A phenylalanine sits on a loop of the target, an SRPBCC family protein from Chloroflexota, with methionine, leucine and isoleucine side chains nearby. Our 93-residue minibinder is modelled against this largely oily patch. All structures and effects here come from computation, with no experiment behind them.

Target sequence: MVEINREVIIDASLERIFVYLSKPGNLPDIWPSLILIKNERLLPNGGYSFQWEYKMFGMHFKGTGEYTHIVPNQWFTVTIKGNLESVITWTFRPNDGQTRVTFTIEYQTPLPILNRIGKMIIENMNEREADLILANLQAIFTGNQSKNR

Starting binder: ETIEFDRSELETLAEFLEEALEEFPADSEEPQMIAAELVNDDGDERYAVVVARGEGYYYLNIIDEDQKIYEFDYTRDELEEFVEAIEEFLENN

Modelled complex:
């Protein structure tokens, strides 16, 4: 298991950001390598199960995901199964009228990697992906605020 | 956009691609990958390279210092021809 933890401060209400991220259909808009989300189904816990496709190294990976633990407006987890396996945690805290959003992902290497350099390359790539996800999330809420003025 | 390799990077690339061809059977059904860093004439590692094997293809990915990825897909014959072209260039220059 490899872990990535990143956070960002967003000038938007915690509730708006929580609702946005709780809908898997929104994730392809912020997650560059995520090609699509489909077959979303509401679960008894208020979250969703879904199917996903992901692109890495020219190849497409597929599987299912499920929101597994949800504490409204505080945090939730998403368990990812299939060709790629991970557990994602989103955490939300108030921060001086803004929102601190923390993204944590624990993942297994997606395919047999025959050498140590390959492991390093995947780890660096995934860290940059996490940075991009949070930057894109921030831009969505910052851009909308500018437009509404 | 173009990628420019110096001599040391081409030598490392050719050796790496030969290794990938040896490590990945043409009939492999499971995705697999191997990677390396290309070392230039000055000893710096400007590029990383990944070969991913699956779906009947070899996917070459070249990653620059800005993390931009250049993607190429090859049949086995095409990749062997590419390696041979690199080796011929290195031998004649």
């Amino acid at each position: 298991m490899v872990e990535i933890n990143r956070e960002v401060i967003i000038d938007a209400s915690l509730e708006r950001i929580f609702v946005y991220l709780s809908k898997p259909g929104n994730l392809p808009d912020i997650w560059p390598s995520l090609i699509l989300i489909k077959n979303e189904r509401l679960l008894p816990n208020g979250g969703y199960s879904f199917q996903w496709e992901y692109k890495m190294f020219g190849m497409h990976f597929k599987g299912t995901g499920e929101y597994t633990h949800i504490v409204p407006n505080q945090w939730f987890t998403v368990t990812i199964k299939g060709n790629l396996e991970s557990v994602i945690t989103w955490t939300f805290r108030p921060n001086d009228g803004q929102t601190r959003v923390t993204f944590t992902i624990e993942y297994q290497t997606p395919l047999p990697i025959l050498n140590r350099i390959g492991k390093m390359i995947i780890e660096n790539m995934n860290e940059r992906e996490a940075d991009l996800i949070l930057a894109n999330l921030q831009a969505i809420f910052t851009g909308n605020q500018s437009k509404n003025r | 956009e173009t990628i420019e390799f110096d001599r040391s990077e081409l030598e490392t690339l050719a050796e790496f691609l030969e290794e990938a061809l040896e490590e990945f059977p043409a009939d492999s059904e499971e995705p697999q990958m191997i990677a390396a860093e290309l070392v230039n004439d000055d000893g710096d590692e400007r590029y990383a390279v990944v070969v991913a094997r699956g779906e009947g293809y070899y996917y070459l990915n070249i990653i620059d210092e800005d993390q931009k990825i250049y993607e190429f897909d090859y049949t086995r014959d095409e990749l062997e021809e590419f390696v041979e072209a690199i080796e011929e260039f290195l031998e004649n220059n």

Each mutant is built on the best design so far and compared with it.

## Position 24

What happens with arginine in place of the binder's Phe24? The predicted effect is negative. The phenylalanine, on a loop, rests against the target's Leu114, while the mutant has no reliable placement on the target. A charged side chain is probably a poor partner for that leucine.

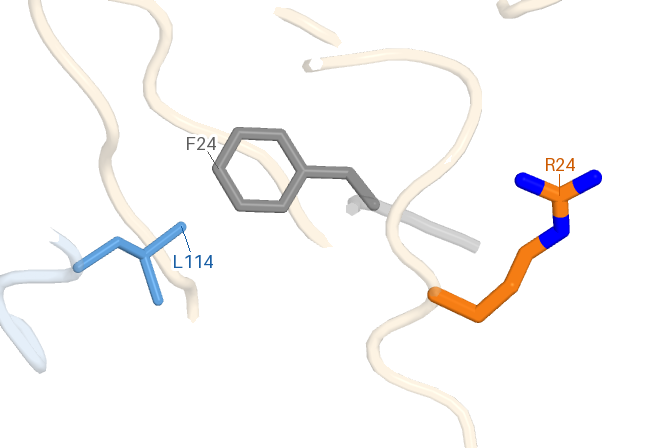
Arginine in place of Phe24 near the target's Leu114, with the old side chain gray, the new one orange and target residues blue. In every panel, a dashed line is a polar contact in that particular model; a bond that most other predictions lack is treated as absent in the text.

## Position 85

Does valine in place of Ala85 matter? The predicted effect is neutral, and alanine stays. Neither residue makes lasting contact with the target from this spot in the binder's second helix.

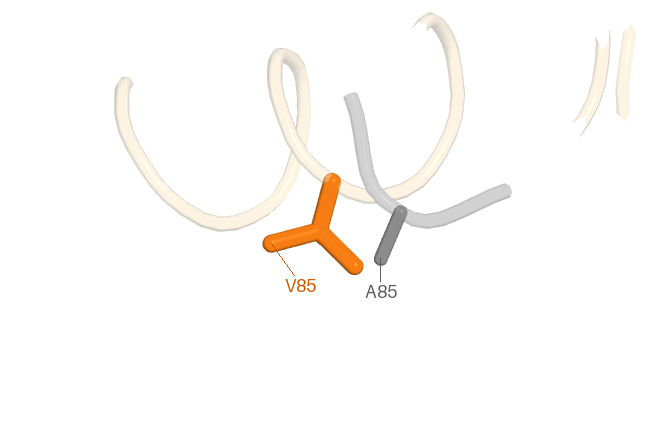
Valine in place of Ala85, with no target residue close enough to draw.

## Positions 33 and 71

What about glutamate in place of Met33, with methionine in place of Glu71? Together they have a negative predicted effect, and the binding arrangement becomes uncertain. Met33, in the binder's first strand, nestles among the target's Phe57, Leu111, Ile113, Gly118 and Ile122. Glu71, in the fourth strand, forms a salt bridge with the target's Lys55. Burying a charge or losing that bridge could each be costly.

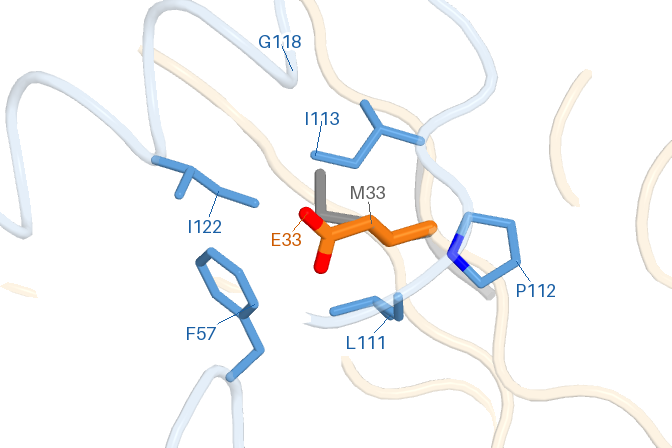
Glutamate in place of Met33, laid onto the earlier pose, among the target's Phe57, Leu111, Ile113 and Ile122.

## Positions 33 and 34

Can the binder take proline in place of Met33 and leucine in place of Ile34? The predicted effect is negative, with no dependable pose. Met33 makes backbone hydrogen bonds with the target's Pro112 and Leu114, and Ile34 leans on that same leucine. Proline has no backbone NH to donate, which makes it a suspect, though the two replacements cannot be separated.

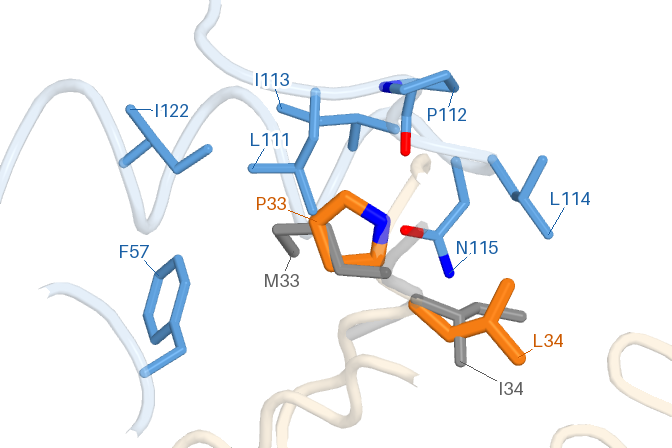
Proline in place of Met33 and leucine in place of Ile34, laid onto the earlier pose, near the target's Phe57, Pro112 and Leu114.

## Position 73

What does glutamate in place of Asp73 do? Its predicted effect is positive, and this mutant becomes the best design so far. Neither side chain steadily touches the target from the fourth strand, so the contacts leave the gain unexplained.

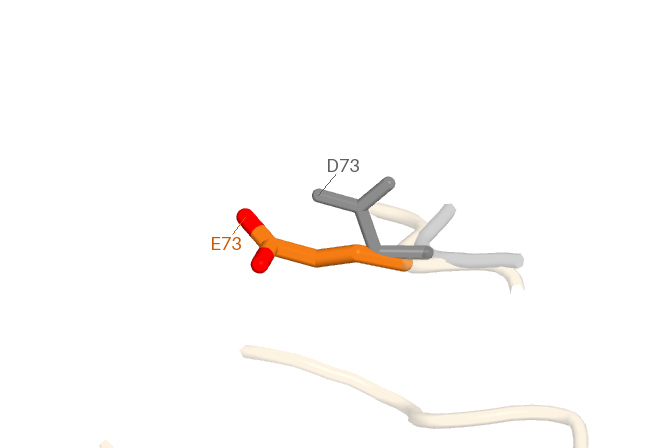
Glutamate in place of Asp73, with no target residue within drawing range.

## Positions 35 and 71

How does leucine in place of Ala35 fare alongside serine in place of Glu71? The pair has a strongly negative predicted effect. Ala35, in the first strand, sits against the target's Ile117 and hydrogen-bonds to its Asn115 through the backbone. The mutant has no trustworthy pose: leucine may crowd this spot, and serine cannot form a salt bridge.

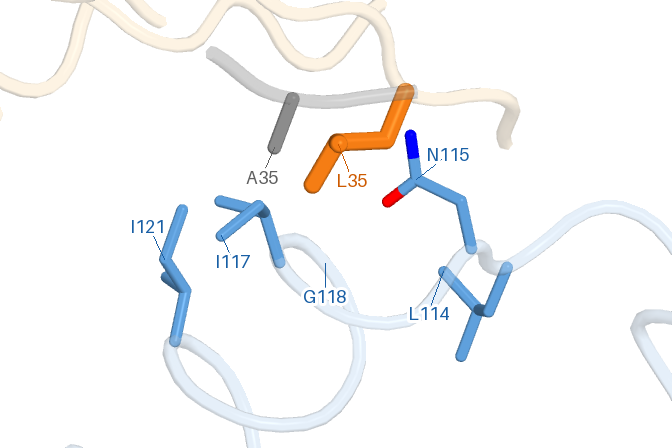
Leucine in place of Ala35, beside the target's Asn115, Ile117, Gly118 and Ile121.

## Positions 31 and 33

And phenylalanine in place of Pro31, with glutamine in place of Met33? The predicted effect is sharply negative, and no convincing complex emerges. Pro31, on a loop, touches the target's Leu111, as does Met33. Polar glutamine may suit these oily surroundings poorly, but the new ring could also be responsible.

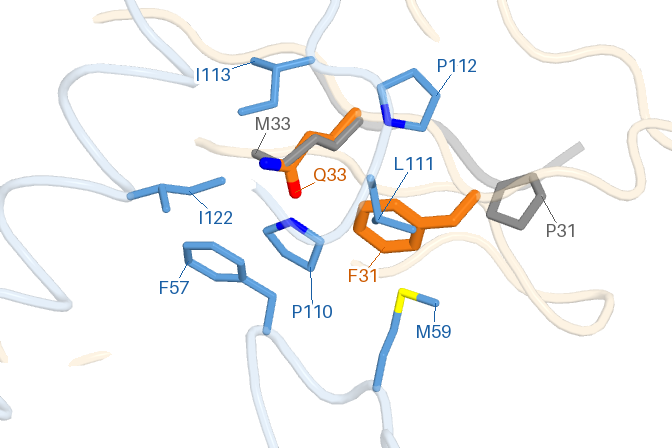
Phenylalanine in place of Pro31 and glutamine in place of Met33, laid onto the earlier pose, near the target's Phe57, Met59, Leu111 and Ile122.

## Positions 31 and 50

What comes of leucine in place of both Pro31 and Val50? The predicted effect is positive, so both are carried forward. Where proline meets only the target's Leu111, Leu31 also reaches its Met59 and Phe61. In the second strand, Leu50 loses valine's steady hold on the target's Phe57 and Ile121, while the binder's Tyr47 gains contact with the target's Ile117, Met120 and Ile121. Broader hydrophobic coverage may explain the gain, but neither leucine can claim it alone.

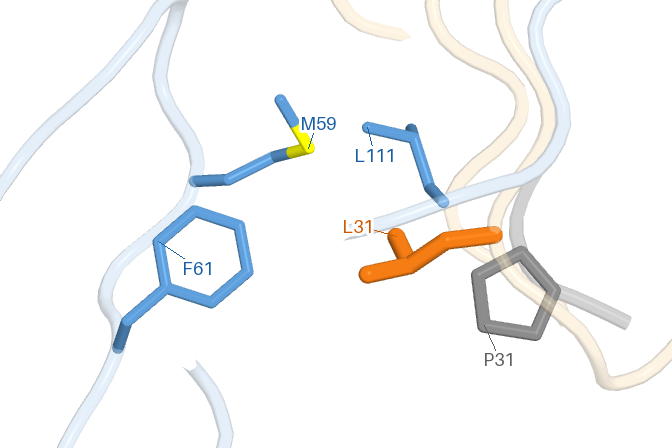
Leucine in place of Pro31, with the target's Met59, Phe61 and Leu111.

## Positions 31 and 37

Does serine in place of Leu31, with lysine in place of Glu37, change things? The predicted effect is neutral, and neither is kept. Serine retains only the contact with the target's Leu111, and first-strand position 37 just grazes its Ile117 with either charge. New contacts, from the binder's Gln32 to the target's Leu114 and from its Arg53 to the target's Met59, may offset the loss.

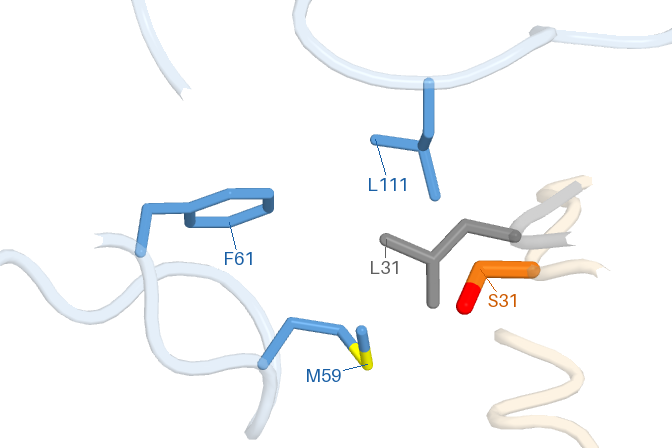
Serine in place of Leu31, near the target's Met59, Phe61 and Leu111.

## Position 35

What follows from isoleucine in place of Ala35? This single replacement has a strongly negative predicted effect and leaves the binder without a credible pose. Alanine lies close enough to the target for a backbone bond to Asn115, so there is probably little spare room. That also fits the earlier mutant with leucine here.

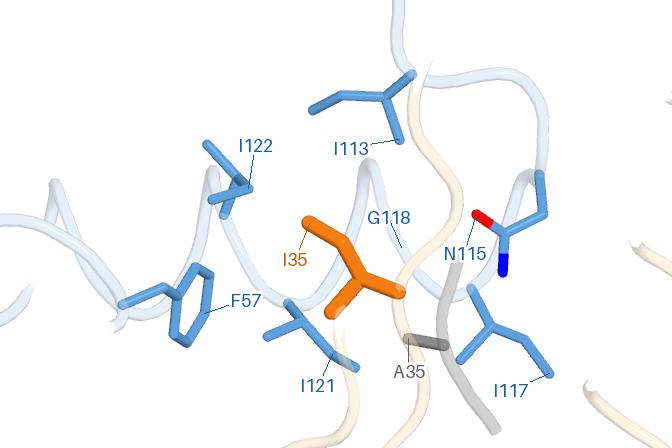
Isoleucine in place of Ala35, surrounded by the target's Phe57, Asn115, Ile117, Gly118 and Ile121.

## Positions 36 and 69

How about phenylalanine in place of Ala36 and methionine in place of Ile69? The predicted effect is heavily negative. First-strand position 36 still only brushes the target's Ile117, and fourth-strand position 69 still meets its Phe57. However, the binder's Met33 and Ile63 lose contact with the target's Ile113 and Phe57, respectively. Either replacement might disturb the neighboring packing.

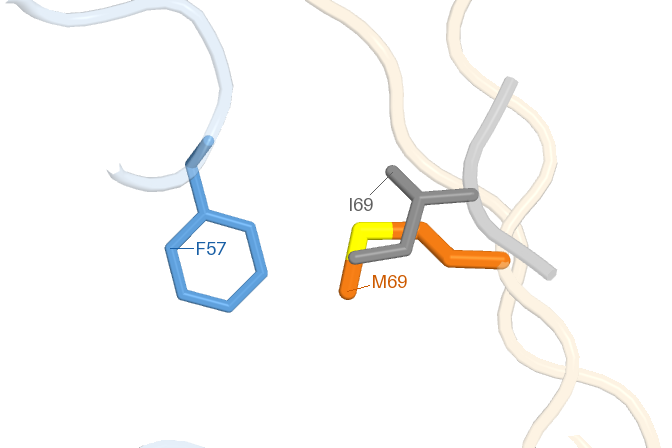
Methionine in place of Ile69, next to the target's Phe57.

## Position 51

What is the effect of phenylalanine in place of Val51? It is predicted to be strongly negative. This second-strand position keeps its contact with the target's Met59 and adds Leu111, and the binder's Arg53 now reaches that methionine too. The contacts do not explain the setback, though the ring might strain the binder's own fold.

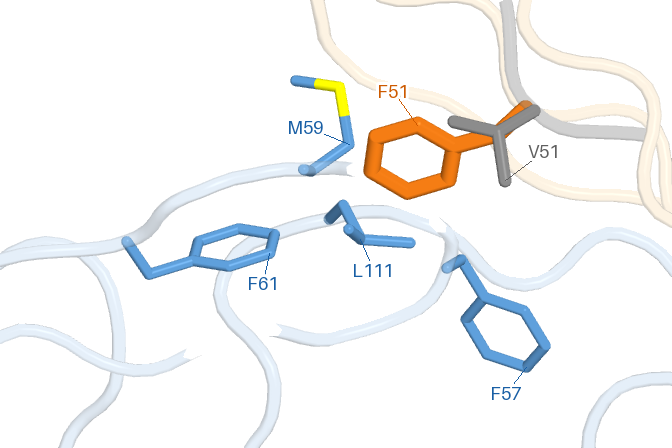
Phenylalanine in place of Val51, near the target's Phe57, Met59, Phe61 and Leu111.

## Position 71

What does alanine in place of Glu71 bring? A negative predicted effect. The salt bridge to the target's Lys55 disappears, and alanine finds no steady partner. With nothing else replaced, this suggests the charge pair matters, consistent with the mutants carrying methionine or serine here.

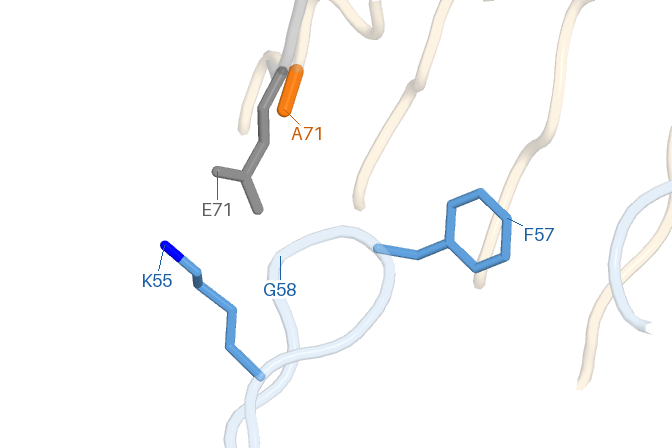
Alanine in place of Glu71, near the target's Lys55, Phe57 and Gly58.

## Position 67

How does tryptophan in place of Gln67 fare? The predicted effect is positive, and tryptophan joins the best design so far. From the fourth strand, glutamine touches only the target's Arg128, whereas tryptophan also covers Ile121, Asn124 and Met125 on the same helix. Its broad ring likely suits this mix of oily and polar side chains.

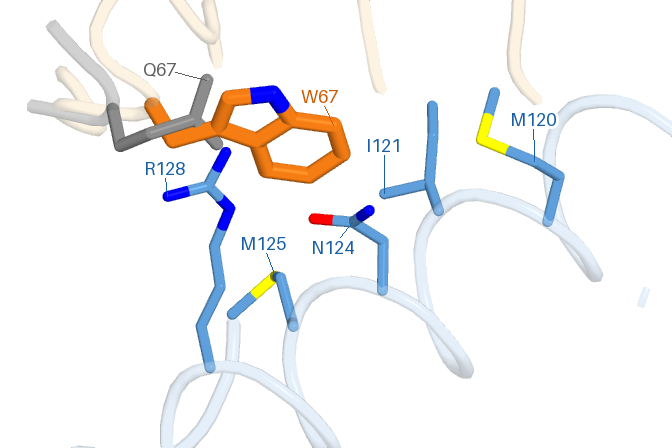
Tryptophan in place of Gln67, against the target's Ile121, Asn124, Met125 and Arg128.

## Positions 37 and 69

What about arginine in place of Glu37 and valine in place of Ile69? The predicted effect is neutral, so neither is adopted. Arginine skims the target's Ile117 and Met120, and valine preserves isoleucine's contacts with its Phe57 and Met125. The binder's Asp66 adds a backbone hydrogen bond to the target's Arg128, and its Trp67 reaches Met120, without evident benefit.

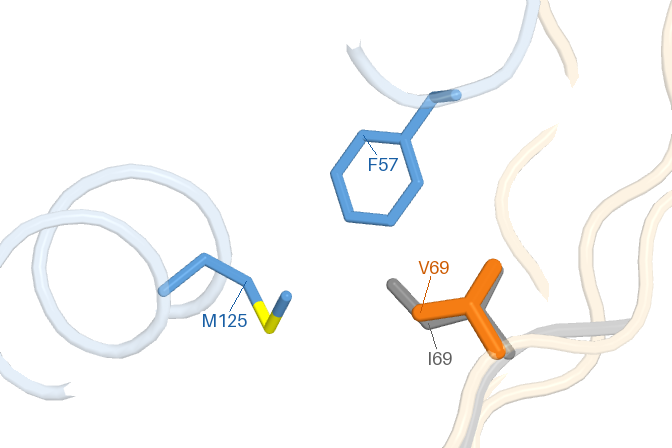
Valine in place of Ile69, with the target's Phe57 and Met125.

## Position 54

What happens with phenylalanine in place of Gly54? The predicted effect is positive, and the replacement is kept. Glycine makes no steady contact from the second strand, but the ring lies against the target's Met59 and Phe61. The binder's Phe24 shifts from the target's Leu114 to Ile113, and its Glu37 settles against Ile117. Met33 now packs against the target's Leu114 but loses its backbone bonds to that residue and Pro112. The new hydrophobic contact seems to outweigh that loss.

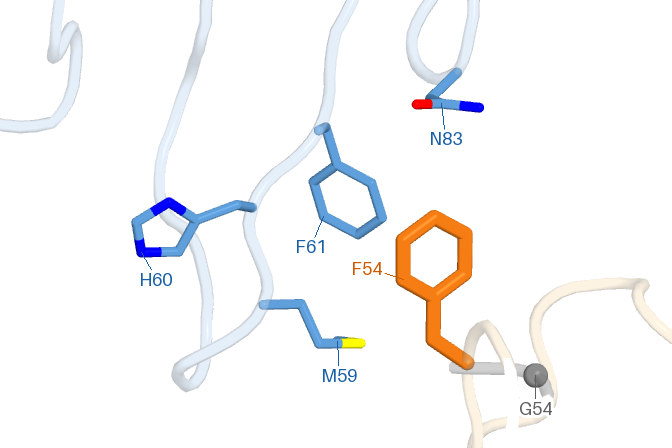
Phenylalanine in place of Gly54, with the old binder laid onto the new pose, near the target's Met59, His60, Phe61 and Asn83.

## What this target wants

The best design overall carries Leu31, Leu50, Phe54, Trp67 and Glu73. It is predicted to be far better than the start, with a confidently modelled interface.

Final binder: ETIEFDRSELETLAEFLEEALEEFPADSEELQMIAAELVNDDGDERYAVLVARFEGYYYLNIIDEDWKIYEFEYTRDELEEFVEAIEEFLENN

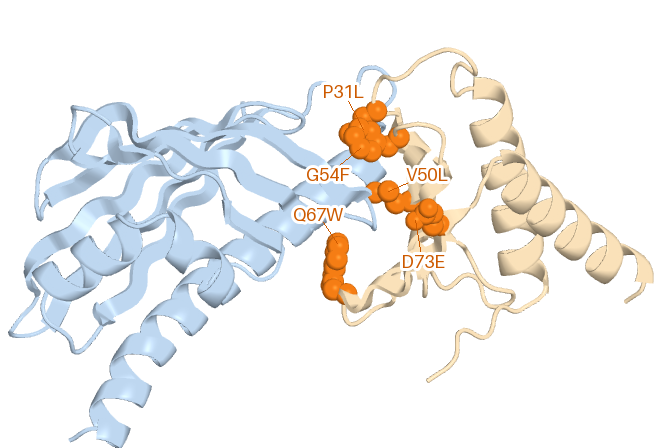
The final complex, with the target pale blue, the binder pale orange and side chains that differ from the start as orange spheres.

The predictions favor a hydrophobic surround for the target's Phe57, supplied in the final design by the binder's Met33, Leu50 and Ile69, with Asn61 hydrogen-bonding to the phenylalanine's backbone. They favor aromatic rings at binder position 54, against the target's Met59 and Phe61, at 67, along its helix, and at 24, beside its Ile113 and Leu114. They also favor a small residue at 35 and a glutamate at 71 to pair with the target's Lys55. Binder positions 31 and 37 look more tolerant.

The models argue against bulk at 35, phenylalanine at 51, arginine at 24 and losing the charge at 71. Polar residues or proline at 33 also look risky, although each is tried only alongside another replacement.